Substitutions in a nanobody directed at a Serratia MoaF-like protein

The target was a MoaF-like domain-containing protein from Serratia, of which the sequence used may represent a single domain. Its binding site consisted of β-strands bearing aliphatic, aromatic and some polar side chains, bordered by loops rich in aspartate.

Target sequence: MQADNSQFIALGKVVQVNVGDIEYKLDFSDNKTMTFTGIGADSQDDTDTVEYTAIKIRPQVYMVYWHEPKSGDNVVHIEDYLRGEVYTNIASKDGGFTHMKGRLKIVGRSEK

Starting nanobody sequence: EVQLLESGGGEVQPGGSLRLSCAASGFTVSDYIMHWYRQAPGKQREWVSTIRDSGKIRYAESVKGRFTISRDNAKNTLYLQMSSLRAEDTAVYYCARSRYSIPGFKVWGQGTLVTVKP

A model of the two together, with the target as the first chain:
């Protein structure tokens, strides 16, 4: 069953995410793809365009997940737009598993 | 176990050169994004240079033209060749590995001290 991202609260928006000492933007430019980009001099080239799925868990709370072609990793977010919280979960192709809680905020509209 | 071990630090006169090494174990350096950072006493950690798995290289503006990042995949080792050293380059230098995925975590080495005498 193919997910329908048309109802995603952040569709057409740019979301800033802060987890630990890492900052990045998620640009949800359309209902199929999102481009993430690292914030900072050390991470501006940390970018990929991915096919994402956003599933509404409850009002203003979404499970958002994607596969990253460049890294081979799988990422699952829980994005709580009501509380401004994100839970990031990364299953790495080498068997590593990384998870963190952080903050998120819509910071603008997608420029596409 | 993933480990990074820096070496090659020491004292040098202004205008001098040093080569730092970062021996990696538990992973293949060419499969990851590799970085150098530095931290001067009392200051925040500062990014110096990055070499990506693709081979793409970037430098902080303060070190462009003076520092060269490289890797030797056969030795699984990252290098930083430093030349035209200045007093403001005095710092503990760290190598780091990061992941491609977002968010990425860095694995850090223990650091090696570089002192450029005034």
């Amino acid at each position: 069953m193919q997910a329908d991202n048309s109802q995603f609260i952040a569709l057409g928006k740019v979301v800033q995410v802060n987890v630990g000492d890492i900052e990045y933007k998620l640009d949800f430019s359309d209902n199929k793809t999102m481009t993430f980009t690292g914030i900072g001099a050390d991470s501006q080239d940390d970018t990929d365009t991915v096919e994402y799925t956003a599933i509404k868990i409850r009002p203003q709370v979404y499970m958002v997940y994607w596969h990253e072609p460049k890294s081979g990793d799988n990422v699952v977010h829980i994005e709580d737009y009501l509380r401004g919280e994100v839970y990031t979960n990364i299953a790495s192709k080498d068997g590593g598993f990384t998870h963190m809680k952080g903050r998120l905020k819509i910071v603008g509209r997608s420029e596409k | 176990e993933v480990q990074l071990l820096e070496s090659g630090g020491g004292e040098v006169q202004p205008g001098g050169s040093l080569r730092l090494s970062c021996a990696a174990s538990g992973f293949t350096v060419s499969d990851y994004i590799m970085h150098w950072y530095r931290q001067a006493p009392g200051k925040q950690r500062e990014w110096v240079s990055t070499i990506r798995d693709s081979g793409k290289i970037r430098y902080a503006e303060s070190v462009k033209g003076r520092f060269t990042i490289s890797r030797d995949n056969a030795k699984n080792t990252l290098y930083l060749q430093m030349s035209s050293l200045r007093a403001e380059d005095t710092a503990v230098y760290y190598c780091a590995r990061s992941r491609y995925s977002i968010p990425g975590f860095k694995v850090w080495g223990q650091g090696t001290l570089v002192t450029v005498k005034p």

All structures and outcomes were computed, so each change in binding is a prediction and not a measurement. In each round, one or two substitutions were made in the best design so far, termed the reference, and were carried forward only if they improved on it.

Round 1 tested S101→Y/P103→D in CDR3, the nanobody's third binding loop. Binder S101 had hydrogen-bonded to target D73, while P103 had rested on target V19, I22, T88 and I90. Predicted affinity was essentially unchanged. The tyrosine reached target Y24, L26, F36, W66 and V75 and hydrogen-bonded to H77, whereas the aspartate only grazed I22. A gain at one position may have offset a loss at the other.

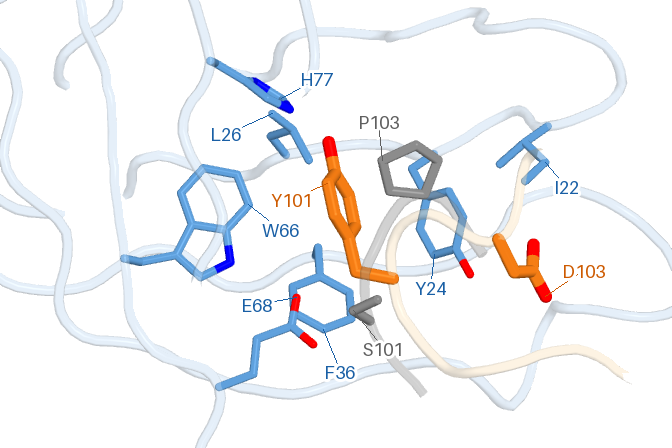
S101→Y/P103→D near target I22, Y24, W66 and H77, with old side chains gray, new ones orange and target residues blue. In every panel, a dashed line is a polar contact in that particular model; the text follows the consensus of the predictions, so the two can differ.

Round 2 combined K56→R/Y100→Q. The CDR2 lysine had formed a salt bridge with target D45, and the CDR3 tyrosine had lain against target K70 and S71. The variant scored below the reference. It could not be placed reliably on the target, leaving the cause unresolved.

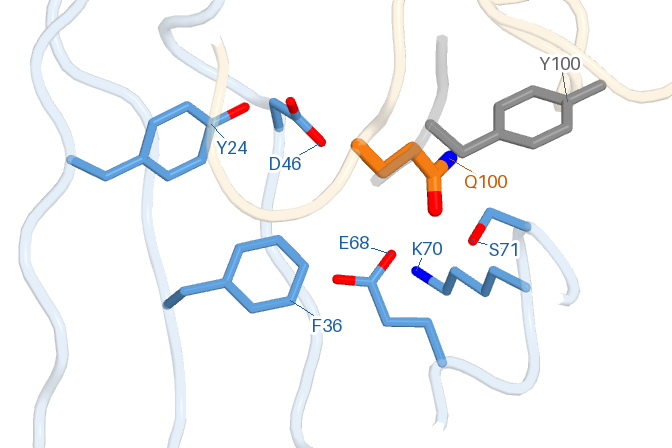
Y100→Q beside target D46, K70 and S71.

In round 3, S101→F alone replaced the serine that touched target D73 and I90. The result was a predicted loss. No dependable structure emerged, although phenylalanine lacks the hydroxyl that serine could offer to D73.

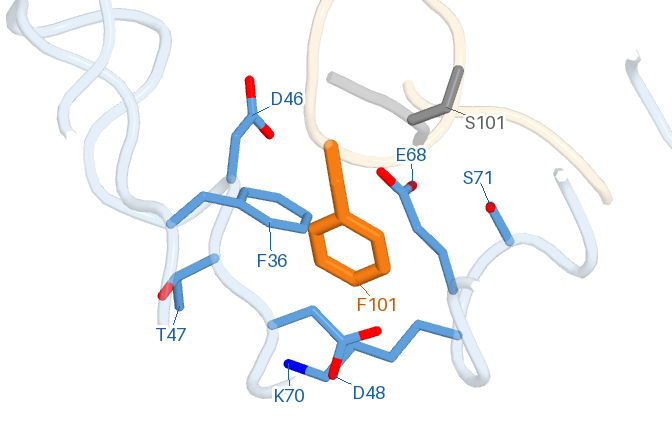
S101→F, laid onto the earlier design's pose, near target F36, D46 and E68.

Round 4 altered CDR2 with R52→Y/K56→R, where the original residues had formed salt bridges with target D46 and D45, respectively. Predicted affinity was lower. The binding geometry was uncertain, but removing a positive charge beside an acidic loop was a plausible cost.

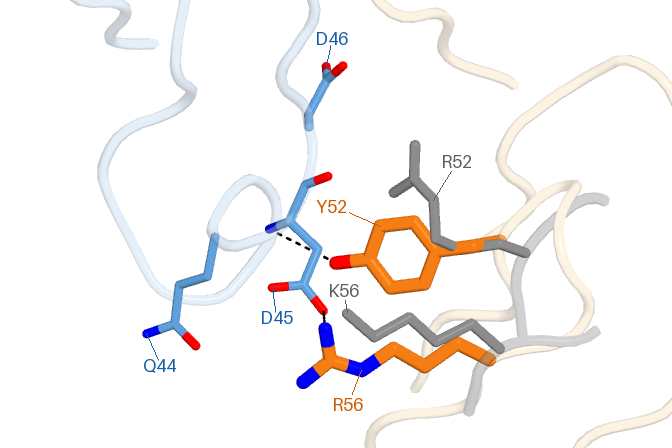
R52→Y/K56→R beside target Q44, D45 and D46.

Round 5 introduced I33→H/K106→F. The CDR1 isoleucine had scarcely reached target D46, while the CDR3 lysine had paired with target D42. This design ranked far worse. Loss of the salt bridge may have contributed, though without a credible model of the complex neither substitution could be singled out.

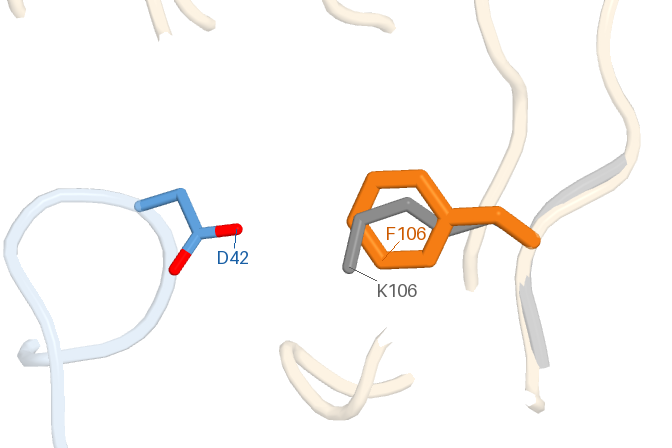
K106→F, superimposed on the earlier design's pose, beside target D42.

In round 6, Y32→H/R99→L replaced a CDR1 tyrosine hydrogen-bonded to target D94 and a CDR3 arginine salt-bridged to target D73 and D94. The variant was expected to be a weaker binder. Its contacts could not be assigned, but leucine would be unable to balance either aspartate's charge.

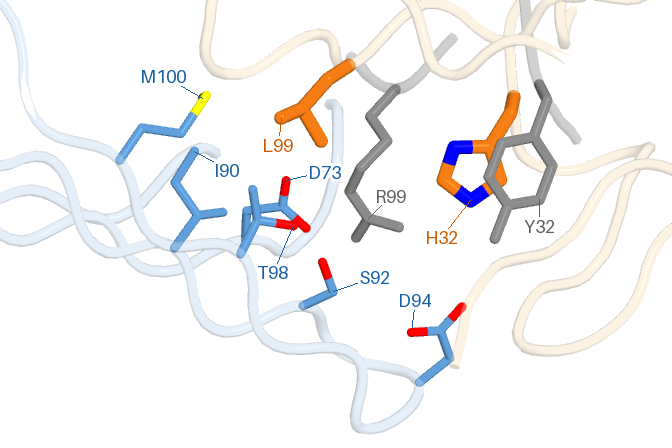
Y32→H/R99→L near target D73, S92 and D94.

Round 7 paired R52→M/S101→F, exchanging the arginine that engaged target D45 and D46 and the serine bonded to target D73. A large predicted loss followed, with no trustworthy placement on the target. Since S101→F alone had cost less, removal of the arginine probably added to the penalty.

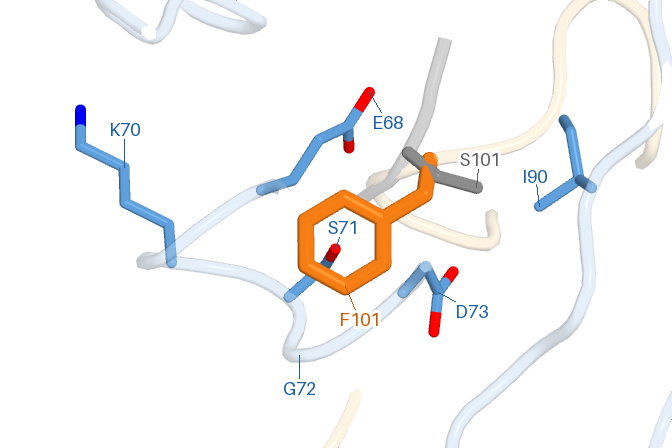
S101→F, overlaid on the earlier design's pose, near target E68, S71 and D73.

Round 8 tested P103→Y, at the proline lying on target V19, I22, T88 and I90. Predicted affinity was higher, and the variant became the reference. Tyrosine kept those contacts, extended to target V17 and M100, and hydrogen-bonded to target H77. A large ring with a polar tip apparently suited this mostly nonpolar surface, even though binder Y32 and R45 lost their bonds to target D94 and D21.

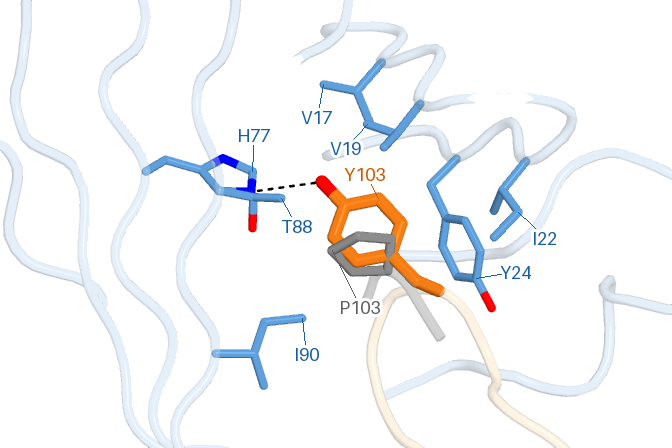
P103→Y among target V19, I22, H77, T88 and I90.

Round 9 made the CDR3 substitutions S98→R/I102→M. The serine had hydrogen-bonded to target D46, and the isoleucine had sat against target Y24, F36, W66 and V75. The pair scored above the reference and was carried forward with Y103. Arginine formed a salt bridge with target D46 and bonded to the backbone of D42, while methionine kept the aromatic contacts and reached target L26 in place of V75. Better charge pairing, a more adaptable hydrophobic side chain, or both could explain the gain.

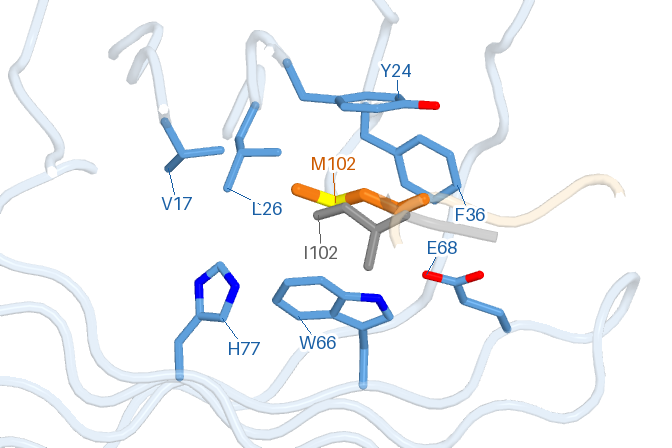
I102→M among target Y24, L26, F36 and W66.

In round 10, Y103→F removed the hydroxyl from the tyrosine bonded to target H77. The design ranked worse. Phenylalanine still covered target V19, I22, T88 and I90 but no longer engaged H77 or V75, suggesting that the hydroxyl contributed something the ring alone could not.

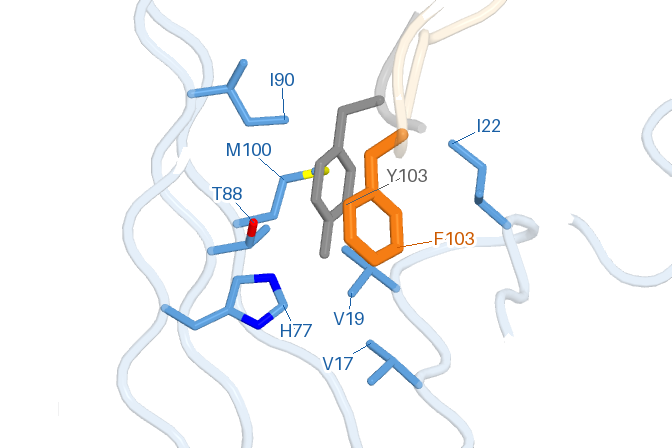
Y103→F near target V19, I22, H77 and I90.

Round 11 applied Y103→P, putting the starting residue in place of a tyrosine that spanned target V19, I22, V75, H77, T88 and I90. Predicted affinity fell. Proline reached only target V19, I22 and Y24, and binder M102 lost its backbone hydrogen bond to target E68. The smaller residue seemed to leave much of the patch unused.

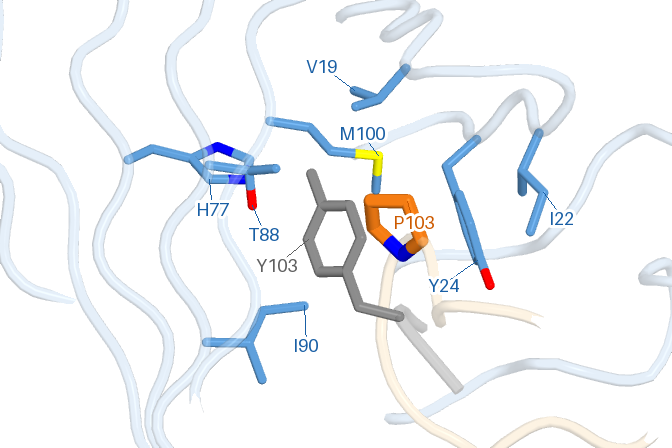
Y103→P near target V19, I22, Y24 and H77.

Round 12 examined H35→L/S101→N. The CDR1 histidine had leaned on target D42, and the serine in this reference only brushed target Y24, E68, S71 and D73. The outcome was a predicted loss. Asparagine hydrogen-bonded to target D73, but leucine made little contact with D42, perhaps because a nonpolar group was a poor neighbor for a carboxylate.

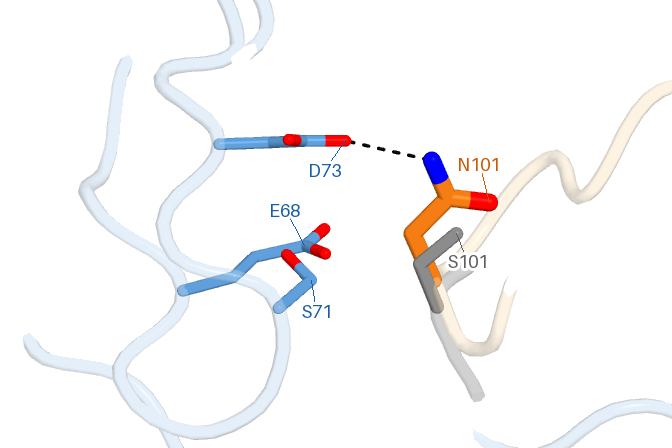
S101→N beside target E68, S71 and D73.

In round 13, R99→K/S101→R changed the arginine paired with target D73 and the same lightly engaged serine. The variant scored below the reference. Lysine found no stable partner, and the new arginine lay against target S71 without forming a salt bridge. Extra positive charge was apparently not sufficient by itself, even near acidic residues.

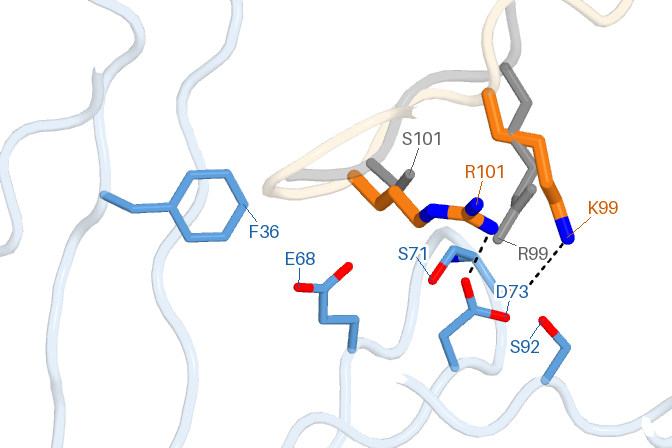
R99→K/S101→R near target E68, S71 and D73.

Round 14 tried K56→R/S101→T, at the lysine salt-bridged to target D45 and the serine near target E68 and D73. It was expected to give a weaker binder. Arginine preserved the salt bridge and threonine hydrogen-bonded to E68 and D73, although binder R98 lost its bond to the target D42 backbone. These contacts did not clearly explain the result.

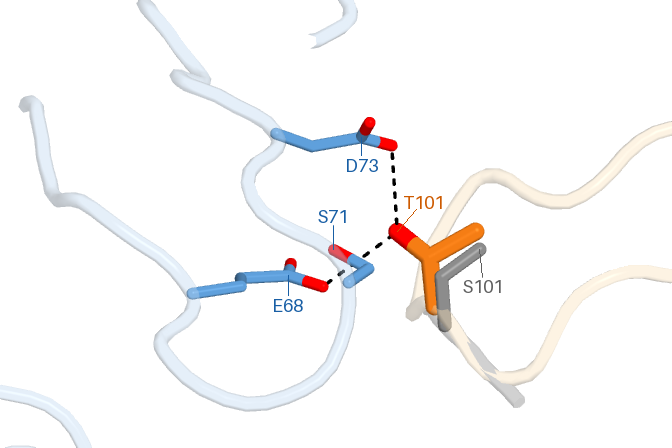
S101→T beside target E68, S71 and D73.

Round 15 made the single substitution M102→V, where methionine had nestled against target Y24, L26, F36 and W66. Predicted affinity was lower. Valine retained the aromatic neighbors and the backbone bond to target E68 but fell short of L26, which suggested that side-chain length mattered here.

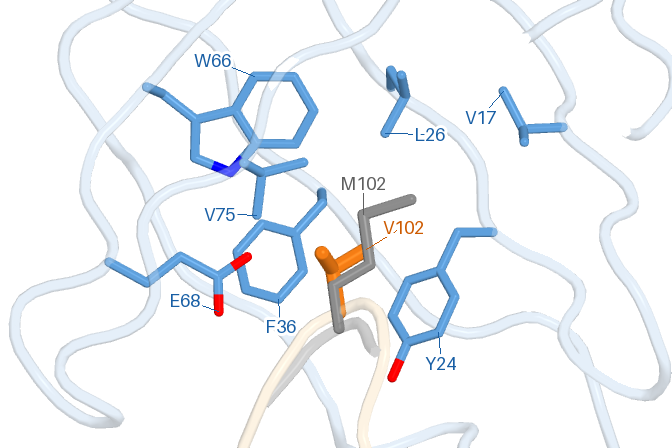
M102→V among target Y24, L26, F36 and W66.

In round 16, S101→L/Y103→H replaced the serine near target E68 and the tyrosine that covered the nonpolar patch and bonded to target H77. The design ranked worse. Leucine touched target F36, D46 and E68, while histidine bonded to target E68 and D73 and gave up V19, I22 and H77. Leaving that patch may have been costly, as may placing leucine between acidic groups.

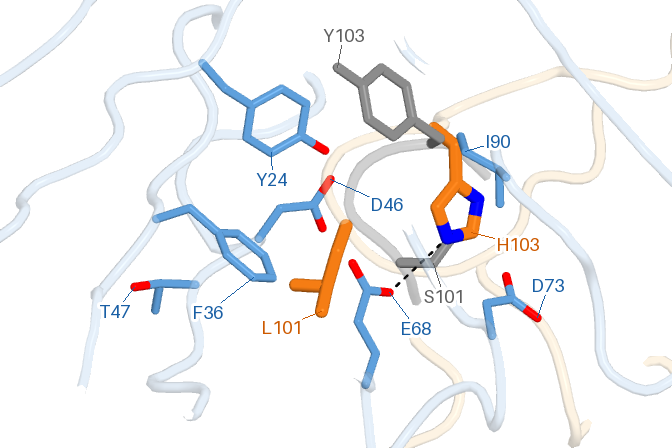
S101→L/Y103→H near target F36, E68, D73 and I90.

Round 17 tested Y100→F/Y103→E. Binder Y100 had contacted target D46 and K70 and bonded to the T47 backbone, while Y103 had occupied the patch around target H77. The variant ranked about level, and the reference was kept. Phenylalanine added contacts with target F36 and D48. Glutamate lay along target V19, T88 and I90, its backbone pairing with that of target D21 and I22. These additions may have compensated for the missing tyrosines.

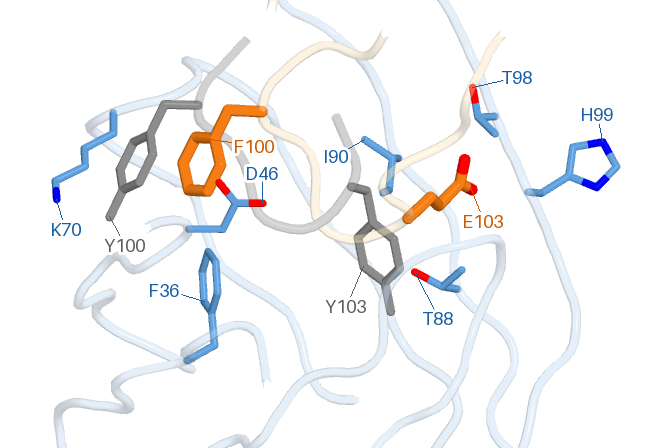
Y100→F/Y103→E near target F36, D46, K70, T88 and I90.

Round 18 introduced Y100→L/F105→R in CDR3, at the tyrosine beside target D46, T47 and K70 and a phenylalanine resting on target T98 and M100. The predicted gain was large, and this design became the reference. Leucine fitted against target D46, D48 and K70, and arginine formed a salt bridge with target D94. Binder Y103 now reached target M100, while binder R99 lost its salt bridge to target D73. The new charge pair was a plausible contributor, but neither substitution was tested alone.

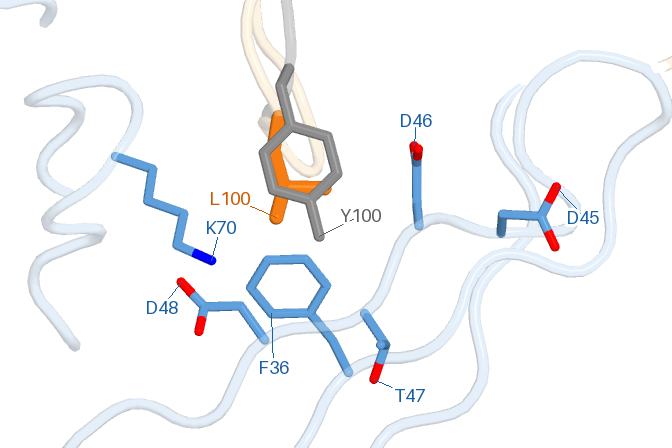
Y100→L beside target D46, D48 and K70.

In round 19, R98→Q replaced the arginine that engaged target D46 and the D42 backbone. The variant scored below the reference. Glutamine kept only a hydrogen bond to D46, and binder H35 lost contact with target D42, implying that arginine's charge and reach were useful at this loop.

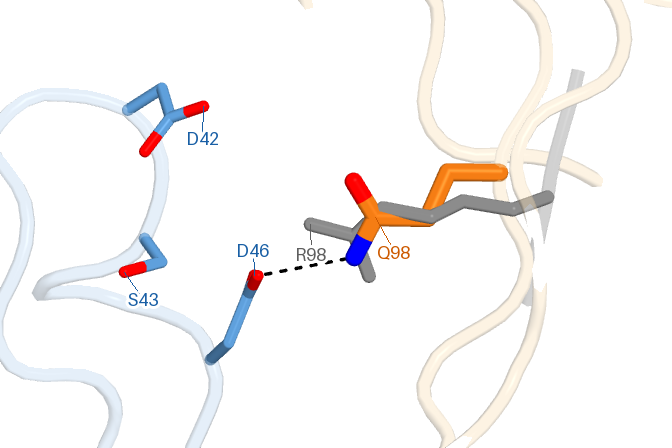
R98→Q beside target D42, S43 and D46.

The best design overall was that of round 18, which carried S98→R/Y100→L/I102→M/P103→Y/F105→R. It ranked far better than the starting nanobody, and its interface was modelled with confidence.

Its sequence: EVQLLESGGGEVQPGGSLRLSCAASGFTVSDYIMHWYRQAPGKQREWVSTIRDSGKIRYAESVKGRFTISRDNAKNTLYLQMSSLRAEDTAVYYCARRRLSMYGRKVWGQGTLVTVKP

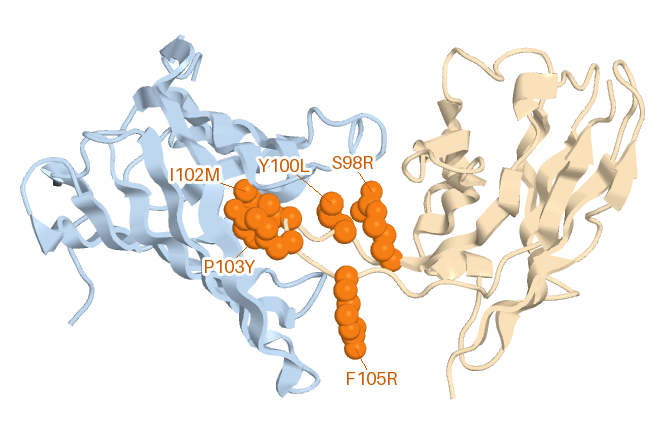
The whole final complex, with the target pale blue, the binder pale orange and side chains that differ from the start shown as orange spheres.

Taken together, the predictions favored a CDR3 that set large, mostly nonpolar side chains on the target's strands. Binder position 102 was best served by a long hydrophobic residue such as methionine, reaching target Y24, L26, F36 and W66. Position 103 favored tyrosine, with its ring over target V19, I22, T88 and I90 and a hydrogen bond to H77, although glutamate was tolerated alongside Y100→F. Leucine was accommodated at position 100, and no variant replacing S101 improved on its reference.

Around this center, the predictions favored basic residues with specific acidic partners: binder R52 and R98 with target D46, binder K56 and framework R58 with target D45, binder K106 with target D42, and binder R105 with target D94. The binder's framework Y37 and W47 also lay against target D42. The predictions disfavored shortening position 102 to valine, using phenylalanine or proline at 103, and neutralizing R98. Less certainly, because the evidence came from paired substitutions, they also disfavored replacing binder R52, K56, R99 or K106.